Mutating a minibinder against a bacterial MPN domain-containing protein

The target was a bacterial MPN domain-containing protein: MTVRENMKESLKNSKDVNTIMREIYNQVSEQDRSKEHFWILELNTKNQINYIELVSLGSLNTSPVHPREVFKIAIMKDTASIIACHNHPSGDTHPSVDDITITKRLQEAGKIIGINLIDHLIIADGKYYSLMENGLINN

The starting minibinder was: QYVLEPFADLARRRGRRGEHPRFELPADFLDAVRAAADDDDDDPDLPTVIRAPDGYKLVLFPDDDPDEFFLVVSPPGDDNPIDYAAEVRLRPQ

Modelled complex:
């Protein structure tokens, strides 16, 4: 099943997000698999994924994610809500301080403009961590 | 006096194609923008919210250029759909 076919389904939980994003990450070139990818999933009002955008490639320290760019894209795409996702090449899914900081920034900016951050997933080989499931995002 | 001049439209929900909204800026607009930029406890990536005299909400996201912003405009009220969004430049008139 293609990523496009999976995007037609309404998301029910963080496992649905992980399934889709793992498939996308598996298609990343071998050269880039050692880098952090930061994606924004852009949802409609039915919680279906309309678009998945790669907004940063490299670590958050070297290629920071800026809320203005995230929400610029979301507004251009007529997005109702967003989900963030990034990978940890190390295999450890625990959020870093930088991961928590960008999550809070996206959440605060989203509340101001009315395009909420639903969740932030950290994916690694064989596992994922949902900030929403672990109480770090309250909607 | 200053104006916000759009230079790249990103979204328009209302109004005619090709028309750029013009806003009366509040008298304290520059002070509010400068205060938000210099705030010790603010996140530099968080937007500044400014209420225009007609009640419109202007949400300004900063850019690396201090005179450029990503602007999001919403009508008066609490459940505000976005009417307009653009990259804008602050210019003296």
């Amino acid at each position: 099943m293609t990523v496009r076919e999976n995007m037609k389904e309404s998301l029910k939980n963080s496992k649905d997000v992980n399934t889709i994003m793992r498939e996308i990450y598996n298609q990343v070139s071998e050269q880039d698999r050692s880098k952090e990818h930061f994606w924004i999933l852009e949802l409609n009002t039915k919680n279906q994924i309309n678009y998945i955008e790669l907004v940063s490639l490299g670590s958050l320290n070297t290629s920071p994610v800026h809320p203005r760019e995230v929400f610029k894209i979301a507004i251009m795409k007529d997005t109702a809500s967003i989900i963030a996702c990034h990978n940890h090449p190390s295999g450890d899914t625990h959020p870093s301080v930088d991961d928590i900081t960008i999550t809070k920034r996206l959440q605060e900016a989203g509340k101001i403009i009315g395009i909420n951050l639903i969740d932030h997933l950290i994916i690694a080989d064989g596992k994922y961590y949902s900030l929403m499931e672990n109480g770090l995002i309250n909607n | 006096q200053y104006v916000l001049e759009p230079f790249a439209d990103l979204a328009r929900r209302r109004g005619r194609r090709g028309e750029h909204p013009r806003f009366e800026l509040p008298a304290d607009f520059l002070d509010a923008v400068r205060a938000a930029a210099d705030d010790d406890d603010d996140d530099p990536d968080l937007p500044t919210v400014i209420r225009a005299p007609d009640g419109y909400k202007l949400v300004l996201f900063p850019d690396d250029d201090p005179d450029e912003f990503f602007l999001v405009v919403s009508p008066p009220g609490d459940d505000n759909p976005i009417d307009y969004a653009a990259e804008v430049r602050l210019r003296p008139q």

Every structure here was modelled, and every binding outcome is a prediction drawn from those models, not a measurement.

Step 1 combined Phe61His, Asp63Thr, Asp64His and Phe70Trp in the binder. Phe61 had rested on target Arg68, Phe71 and Ile113, both aspartates had formed salt bridges with Arg68, and Phe70 had touched target Lys72 and Ile75. The result was a large predicted loss, and the starting design remained the incumbent. The variant could not be placed reliably, perhaps because hydrophobic packing and charge pairing were disturbed together.

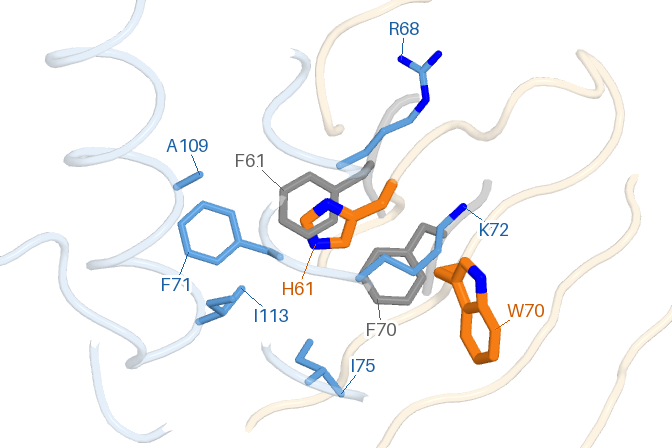
Phe70Trp and Phe61His are overlaid on the earlier pose, with old side chains gray, new ones orange, and target Arg68, Phe71, Lys72, Ile75 and Ile113 blue. Dashes in these pictures mark polar contacts in a single prediction; the description keeps to bonds found in a majority of the models.

Step 2 tried Leu10Gln, Ala11Leu, Phe61Val and Ile82Leu. Leu10 had lain against target Lys72 and Met76, while Ile82 and, faintly, Ala11 had met target Ile75. The set was predicted to diminish binding sharply, and no credible complex emerged. Valine probably could not fill the space of the Phe61 ring, though no mutation was tested alone.

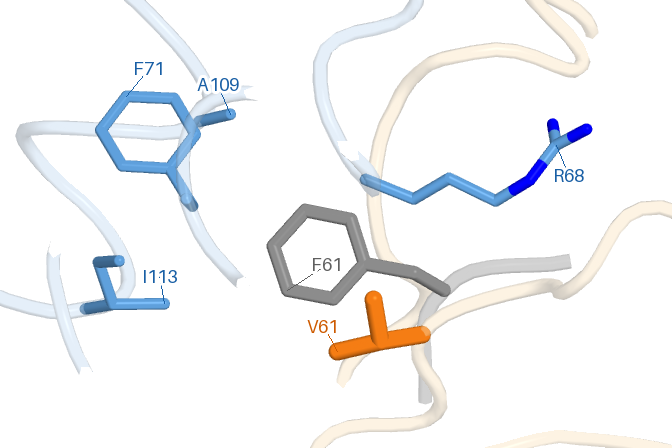
Phe61Val is overlaid on the earlier pose beside target Arg68, Phe71, Ala109 and Ile113.

Step 3 made Asp43Glu, Phe61Tyr, Phe70Leu and Ala85Thr, changing both phenylalanines, an aspartate paired with target Arg105 and an alanine that grazed target Ile75. This was expected to hurt binding badly. With the pose uncertain, one possible cause was the cost of burying tyrosine's hydroxyl in a largely nonpolar site.

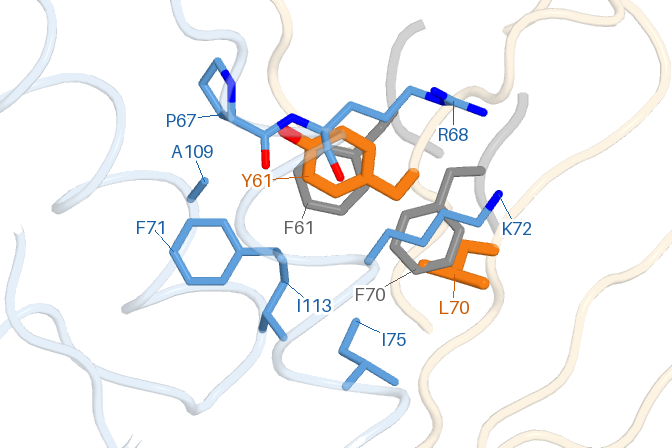
Phe61Tyr and Phe70Leu are shown with target Arg68, Phe71, Lys72, Ile75 and Ile113.

Step 4 introduced Asn80Val in a binder loop that had no lasting contact with the target. It was predicted to be deleterious, with some doubt. Valine made no lasting contact either, so the interface offered no explanation.

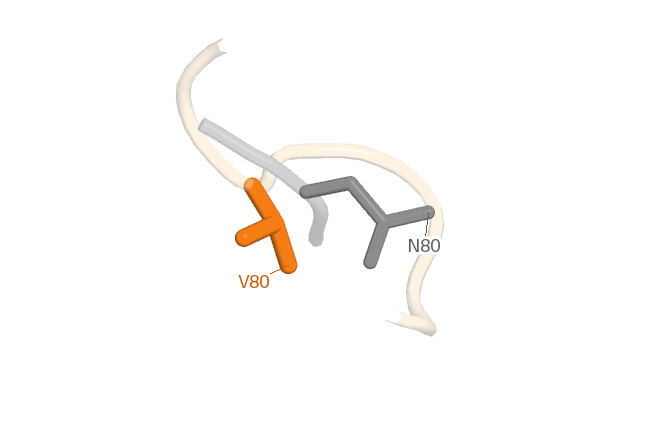
Asn80Val is shown with no target residue nearby.

Step 5 made Leu46Met, in a loop where leucine had leaned on target Arg105 and Glu108. The mutation was predicted to improve binding, and the variant became the incumbent. Methionine kept both contacts and also reached target Ala109, suggesting that a longer, unbranched chain fitted this helix more closely.

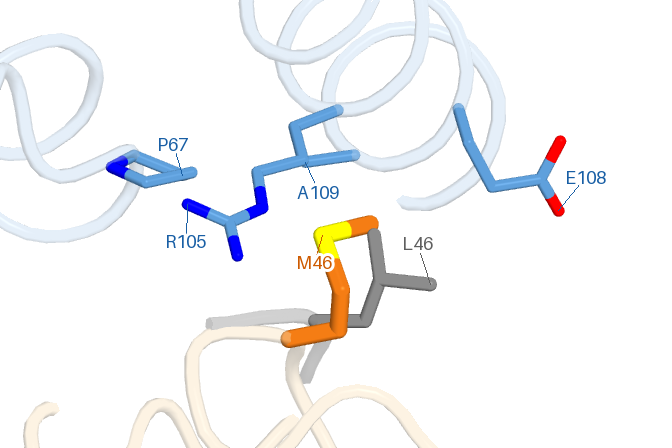
Leu46Met is shown with target Pro67, Arg105, Glu108 and Ala109.

Step 6 combined Ala11Trp, Asp45Leu, Val59Leu and Phe61Met. Asp45 had hydrogen-bonded to target His66 and paired with Arg105, Val59 had touched target Ile112 and Ile113, and Phe61 by now also reached target Pro67 and Ala109. A large predicted loss followed, with no dependable pose. Losing the ring or crowding the strand positions may have spoiled the fit.

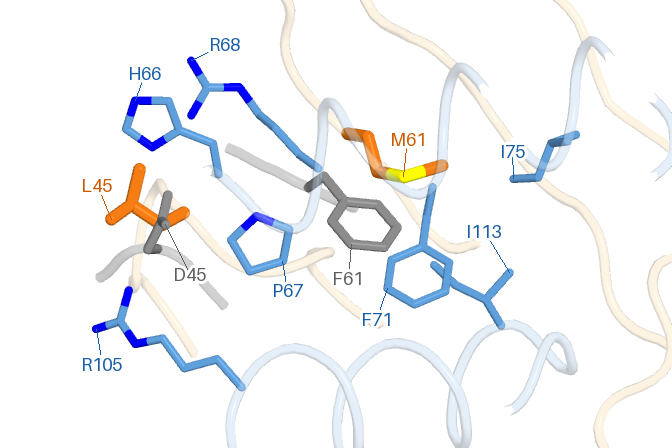
Phe61Met and Asp45Leu appear among target His66, Pro67, Arg68, Phe71, Arg105 and Ile113.

Step 7 tested Asp45Gln, Lys57Gln, Pro62Glu and Ile82Met. Besides the Asp45 and Ile82 contacts, this involved hydrogen bonds from Lys57 to the backbone of target Ile112 and from the Pro62 backbone to target Arg68. The set was predicted to impair binding severely. No trustworthy complex was obtained, leaving the cause unresolved.

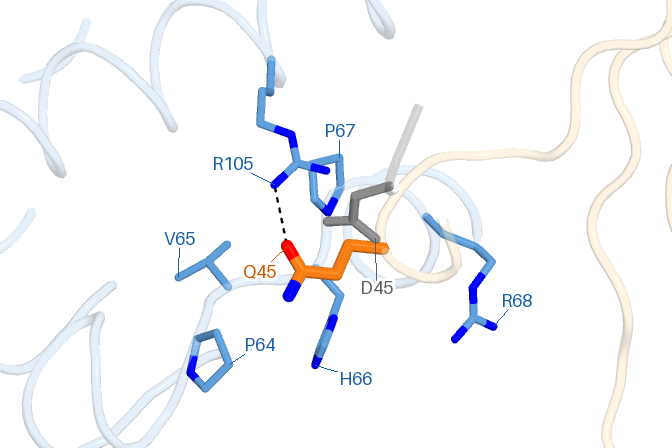
Asp45Gln is shown near target His66, Pro67, Arg68 and Arg105.

Step 8 brought Gly18Arg, Asp45Phe, Ser74His and Val88Ala. Of the old residues, only Asp45 had consistently engaged the target, at His66 and Arg105. This was a predicted gain, and all four mutations were carried forward. In a shifted pose, Phe45 lay against target Pro64, His66, Pro67 and Arg105, His74 met target Ile113, and Arg18 brushed target Met76. Binder His20 took over from Leu10 at target Lys72 and Met76. Broad ring packing may have outweighed the lost salt bridge, but the credit belonged to the group.

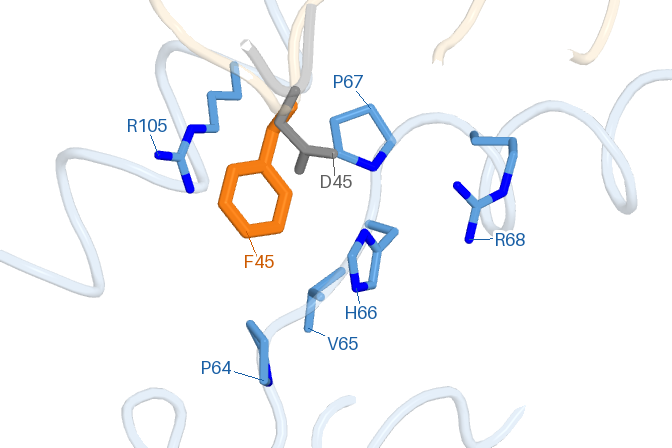
Asp45Phe is shown near target Pro64, His66, Pro67 and Arg105.

Step 9 made Ala11Phe, Tyr56Arg and Phe70Leu. Ala11 and Tyr56 had lacked stable contacts, while Phe70 had covered target Arg68, Lys72 and Ile75. The trio was predicted to boost binding and entered the incumbent. Leu70 retained Arg68 and Lys72, Phe11 reached target Ile75 and Asp78, and Arg56 stayed clear. The pose moved again, restoring Leu10 in place of His20. The mutations at 11 and 70 may have been complementary, with one ring taking over Ile75 from another.

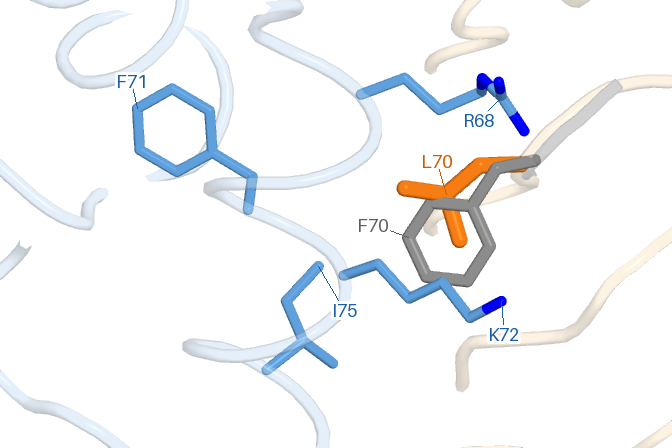
Phe70Leu is shown with target Arg68, Phe71, Lys72 and Ile75.

Step 10 tried Pro47Ser, Lys57Arg, Asp63Glu and Glu87Gln. The old residues had engaged target Ala109, Ile112, Arg68 and Lys72, respectively. The predicted loss was large. Arg57 preserved the backbone hydrogen bond, but Ser47 left Ala109, Gln87 lost the Lys72 salt bridge, and the shifted binder's Asp43 parted from target Arg105. Glu63 paired with Arg68 and Lys72 yet approached target Glu69, so repulsion may have compounded the losses.

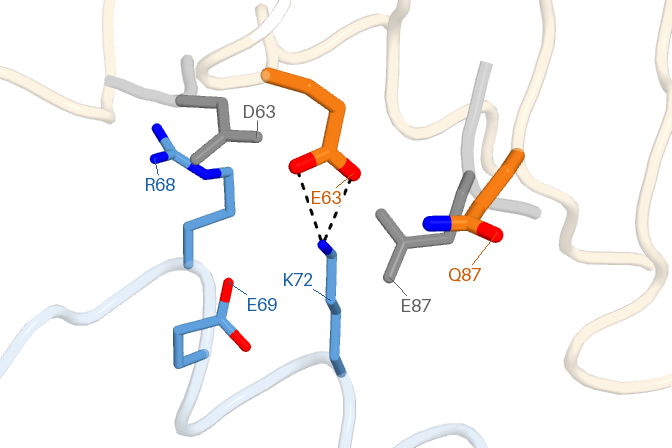
Asp63Glu and Glu87Gln appear beside target Arg68, Glu69 and Lys72.

Step 11 repeated Asn80Val, now that the asparagine skimmed target Ile113 and Gly114. It was predicted to be neutral and was not kept. Valine gave up those faint contacts, which evidently mattered little.

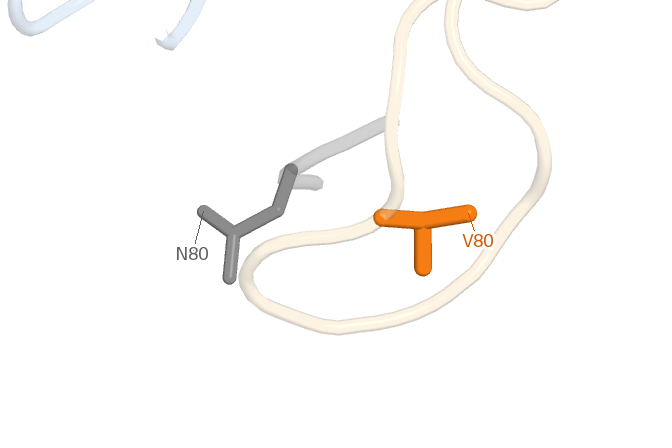
Asn80Val is shown without any target residue close enough to draw.

Step 12 combined Phe11Ala, His74Phe and Glu87Asp. Phe11 had touched target Ile75 and Asp78, His74 target Ile113, and Glu87 target Lys72. These mutations were expected to hurt binding. Phe74 kept Ile113 and Asp87 paired with target Arg68 and Lys72, but Ala11 scarcely reached Ile75, and binder Val72 lost Ile113. Removing the ring at 11 was a plausible cause, though not an isolated one.

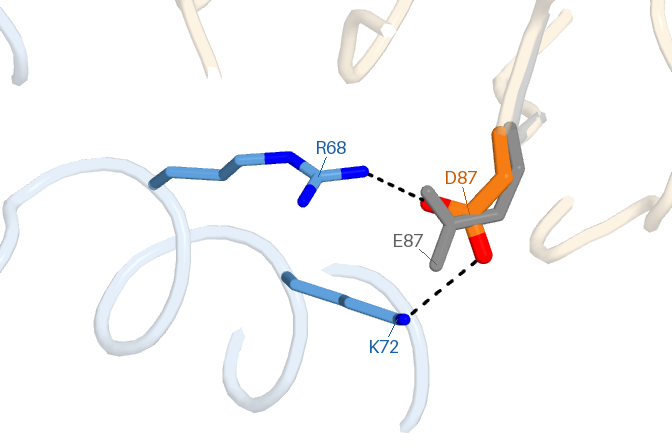
Glu87Asp is shown with target Arg68 and Lys72.

Step 13 made Asp28Glu in the binder's first helix, where aspartate had no regular target partner. Predicted binding was essentially unchanged, and the incumbent stood. Glutamate kept the charge and likewise stayed out of the interface.

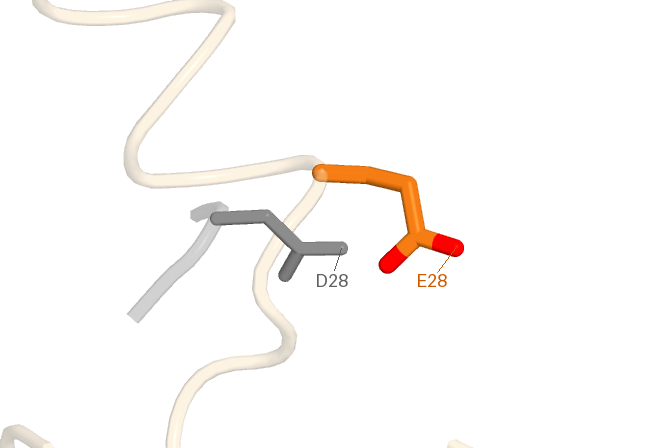
Asp28Glu is shown with the old binder overlaid on the new pose and no target residue nearby.

Step 14 tested Arg18Leu, Met46Leu, His74Ser and Asn80Lys. Met46 had spanned target Arg105, Glu108 and Ala109, His74 had met target Ile113, and the others had touched little or nothing. The set was predicted to be strongly deleterious. As the pose changed, Leu46 settled on target Glu108 and Ile112, Ser74 moved to target Ile75, Leu10 lost its contacts, and Phe11 left Ile75. Undoing Leu46Met probably contributed, given its effect alone in step 5.

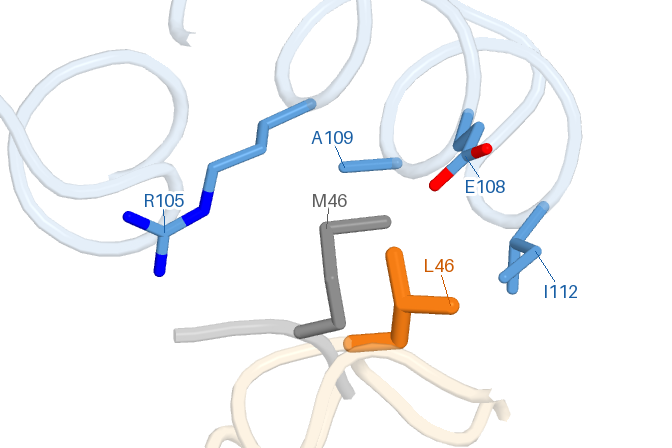
Met46Leu is shown with target Arg105, Glu108, Ala109 and Ile112.

Step 15 made Leu10Met, Phe61Ile and Val72Met. Leu10 had touched target Lys72 and Met76, Val72 target Ile113, and Phe61 target Pro67, Arg68, Phe71, Ala109 and Ile113. The outcome was a predicted loss. Both methionines preserved the old contacts, and Met72 added target Ile75, but Ile61 reached only Arg68, while Phe11 and Phe45 shed some packing. A shorter, branched side chain seemed unable to span the site as the ring had.

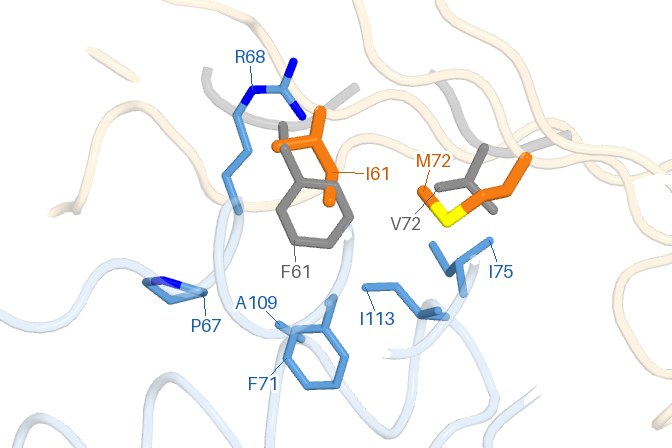
Phe61Ile and Val72Met appear among target Pro67, Arg68, Phe71, Ile75, Ala109 and Ile113.

Step 16 introduced Lys57Tyr, Phe61Lys and His74Phe, replacing the hydrogen-bond donor to target Ile112 and two rings that met target Ile113. This was predicted to diminish binding greatly, and the binder found no convincing placement. Burying a charge at 61 was a likely liability.

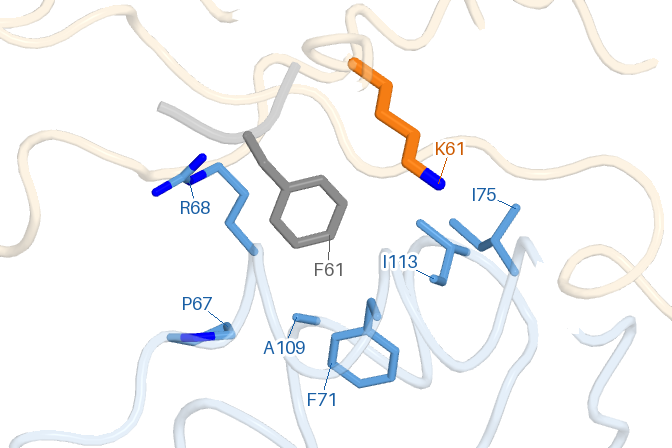
Phe61Lys is overlaid on the earlier pose among target Pro67, Arg68, Phe71, Ala109 and Ile113.

Step 17 combined Leu10Ile, Phe45Arg and Lys57Ile. Phe45 had covered target His66, Pro67 and Arg105, while Leu10 and Lys57 had held their usual partners. The mutations were predicted to impair binding. Ile10 still met target Lys72 and Met76, but Arg45 and Ile57 disengaged, and binder Val49, Val59 and Val72 lost packing around target Ile112 and Ile113. Isoleucine's side chain cannot donate a hydrogen bond, and Arg45 may have been repelled by Arg105.

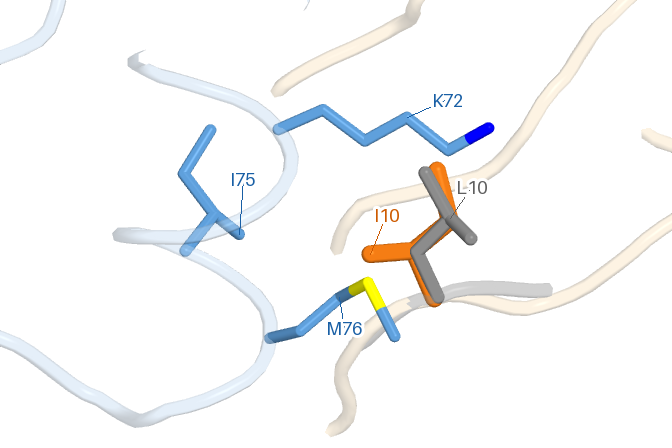
Leu10Ile is shown with target Lys72, Ile75 and Met76.

Step 18 tried Leu10Val, Phe45Met and Met46Phe, altering the leucine on target Lys72 and Met76 and both loop residues on target Arg105. A predicted loss resulted. Val10 kept its partners, Met45 made no persistent contact, and Phe46 lay on target Glu108, Ala109 and Ile112. The ring and the flexible chain apparently could not trade places.

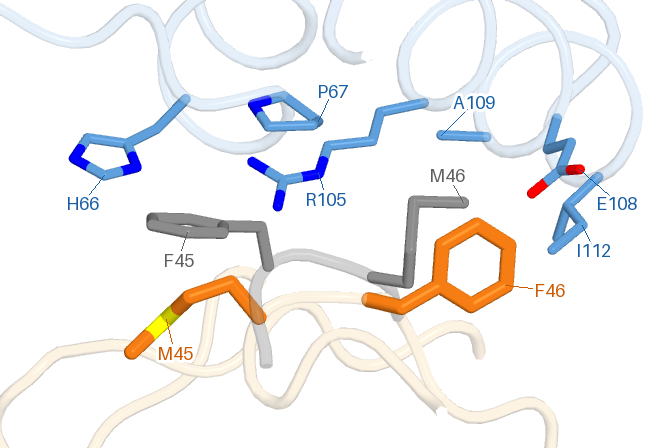
Met46Phe and Phe45Met appear with target His66, Pro67, Arg105, Glu108, Ala109 and Ile112.

The best design was the incumbent from step 9, a large predicted gain over the start. It carried Ala11Phe, Gly18Arg, Asp45Phe, Leu46Met, Tyr56Arg, Phe70Leu, Ser74His and Val88Ala.

Its sequence was: QYVLEPFADLFRRRGRRREHPRFELPADFLDAVRAAADDDDDDPFMPTVIRAPDGRKLVLFPDDDPDEFLLVVHPPGDDNPIDYAAEARLRPQ

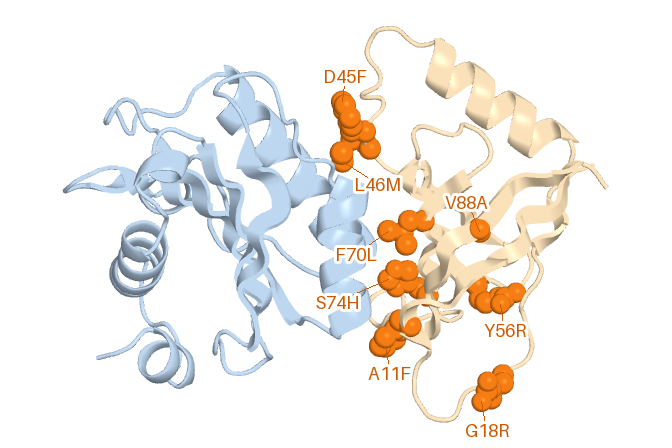
The whole final complex is shown with the target pale blue, the binder pale orange and the side chains that differ from the start as orange spheres.

The predictions favored a broad hydrophobic face against the target's helices, centered on binder Phe61 among target Pro67, Arg68, Phe71, Ala109 and Ile113. Every variant that replaced it fared worse, although each carried other mutations too. Around it, the favored design had valines at 49, 59 and 72 and His74 over target Ile112 and Ile113, with Leu10, Phe11, Leu70 and Ile82 along the helix bearing target Lys72, Ile75 and Met76. In the binder loop, the models preferred a ring at 45 and a flexible methionine at 46, the only mutation predicted to help on its own.

The predictions also favored keeping the polar partners: binder Asp43, Asp63 and Glu87 opposite target Arg105, Arg68 and Lys72, and a donor such as Lys57 for the backbone of target Ile112. They argued, mostly through combined mutations, against smaller or more polar residues at 61, removing the ring at 11, a positive charge at 45, and a longer acid at 63 that strayed toward target Glu69.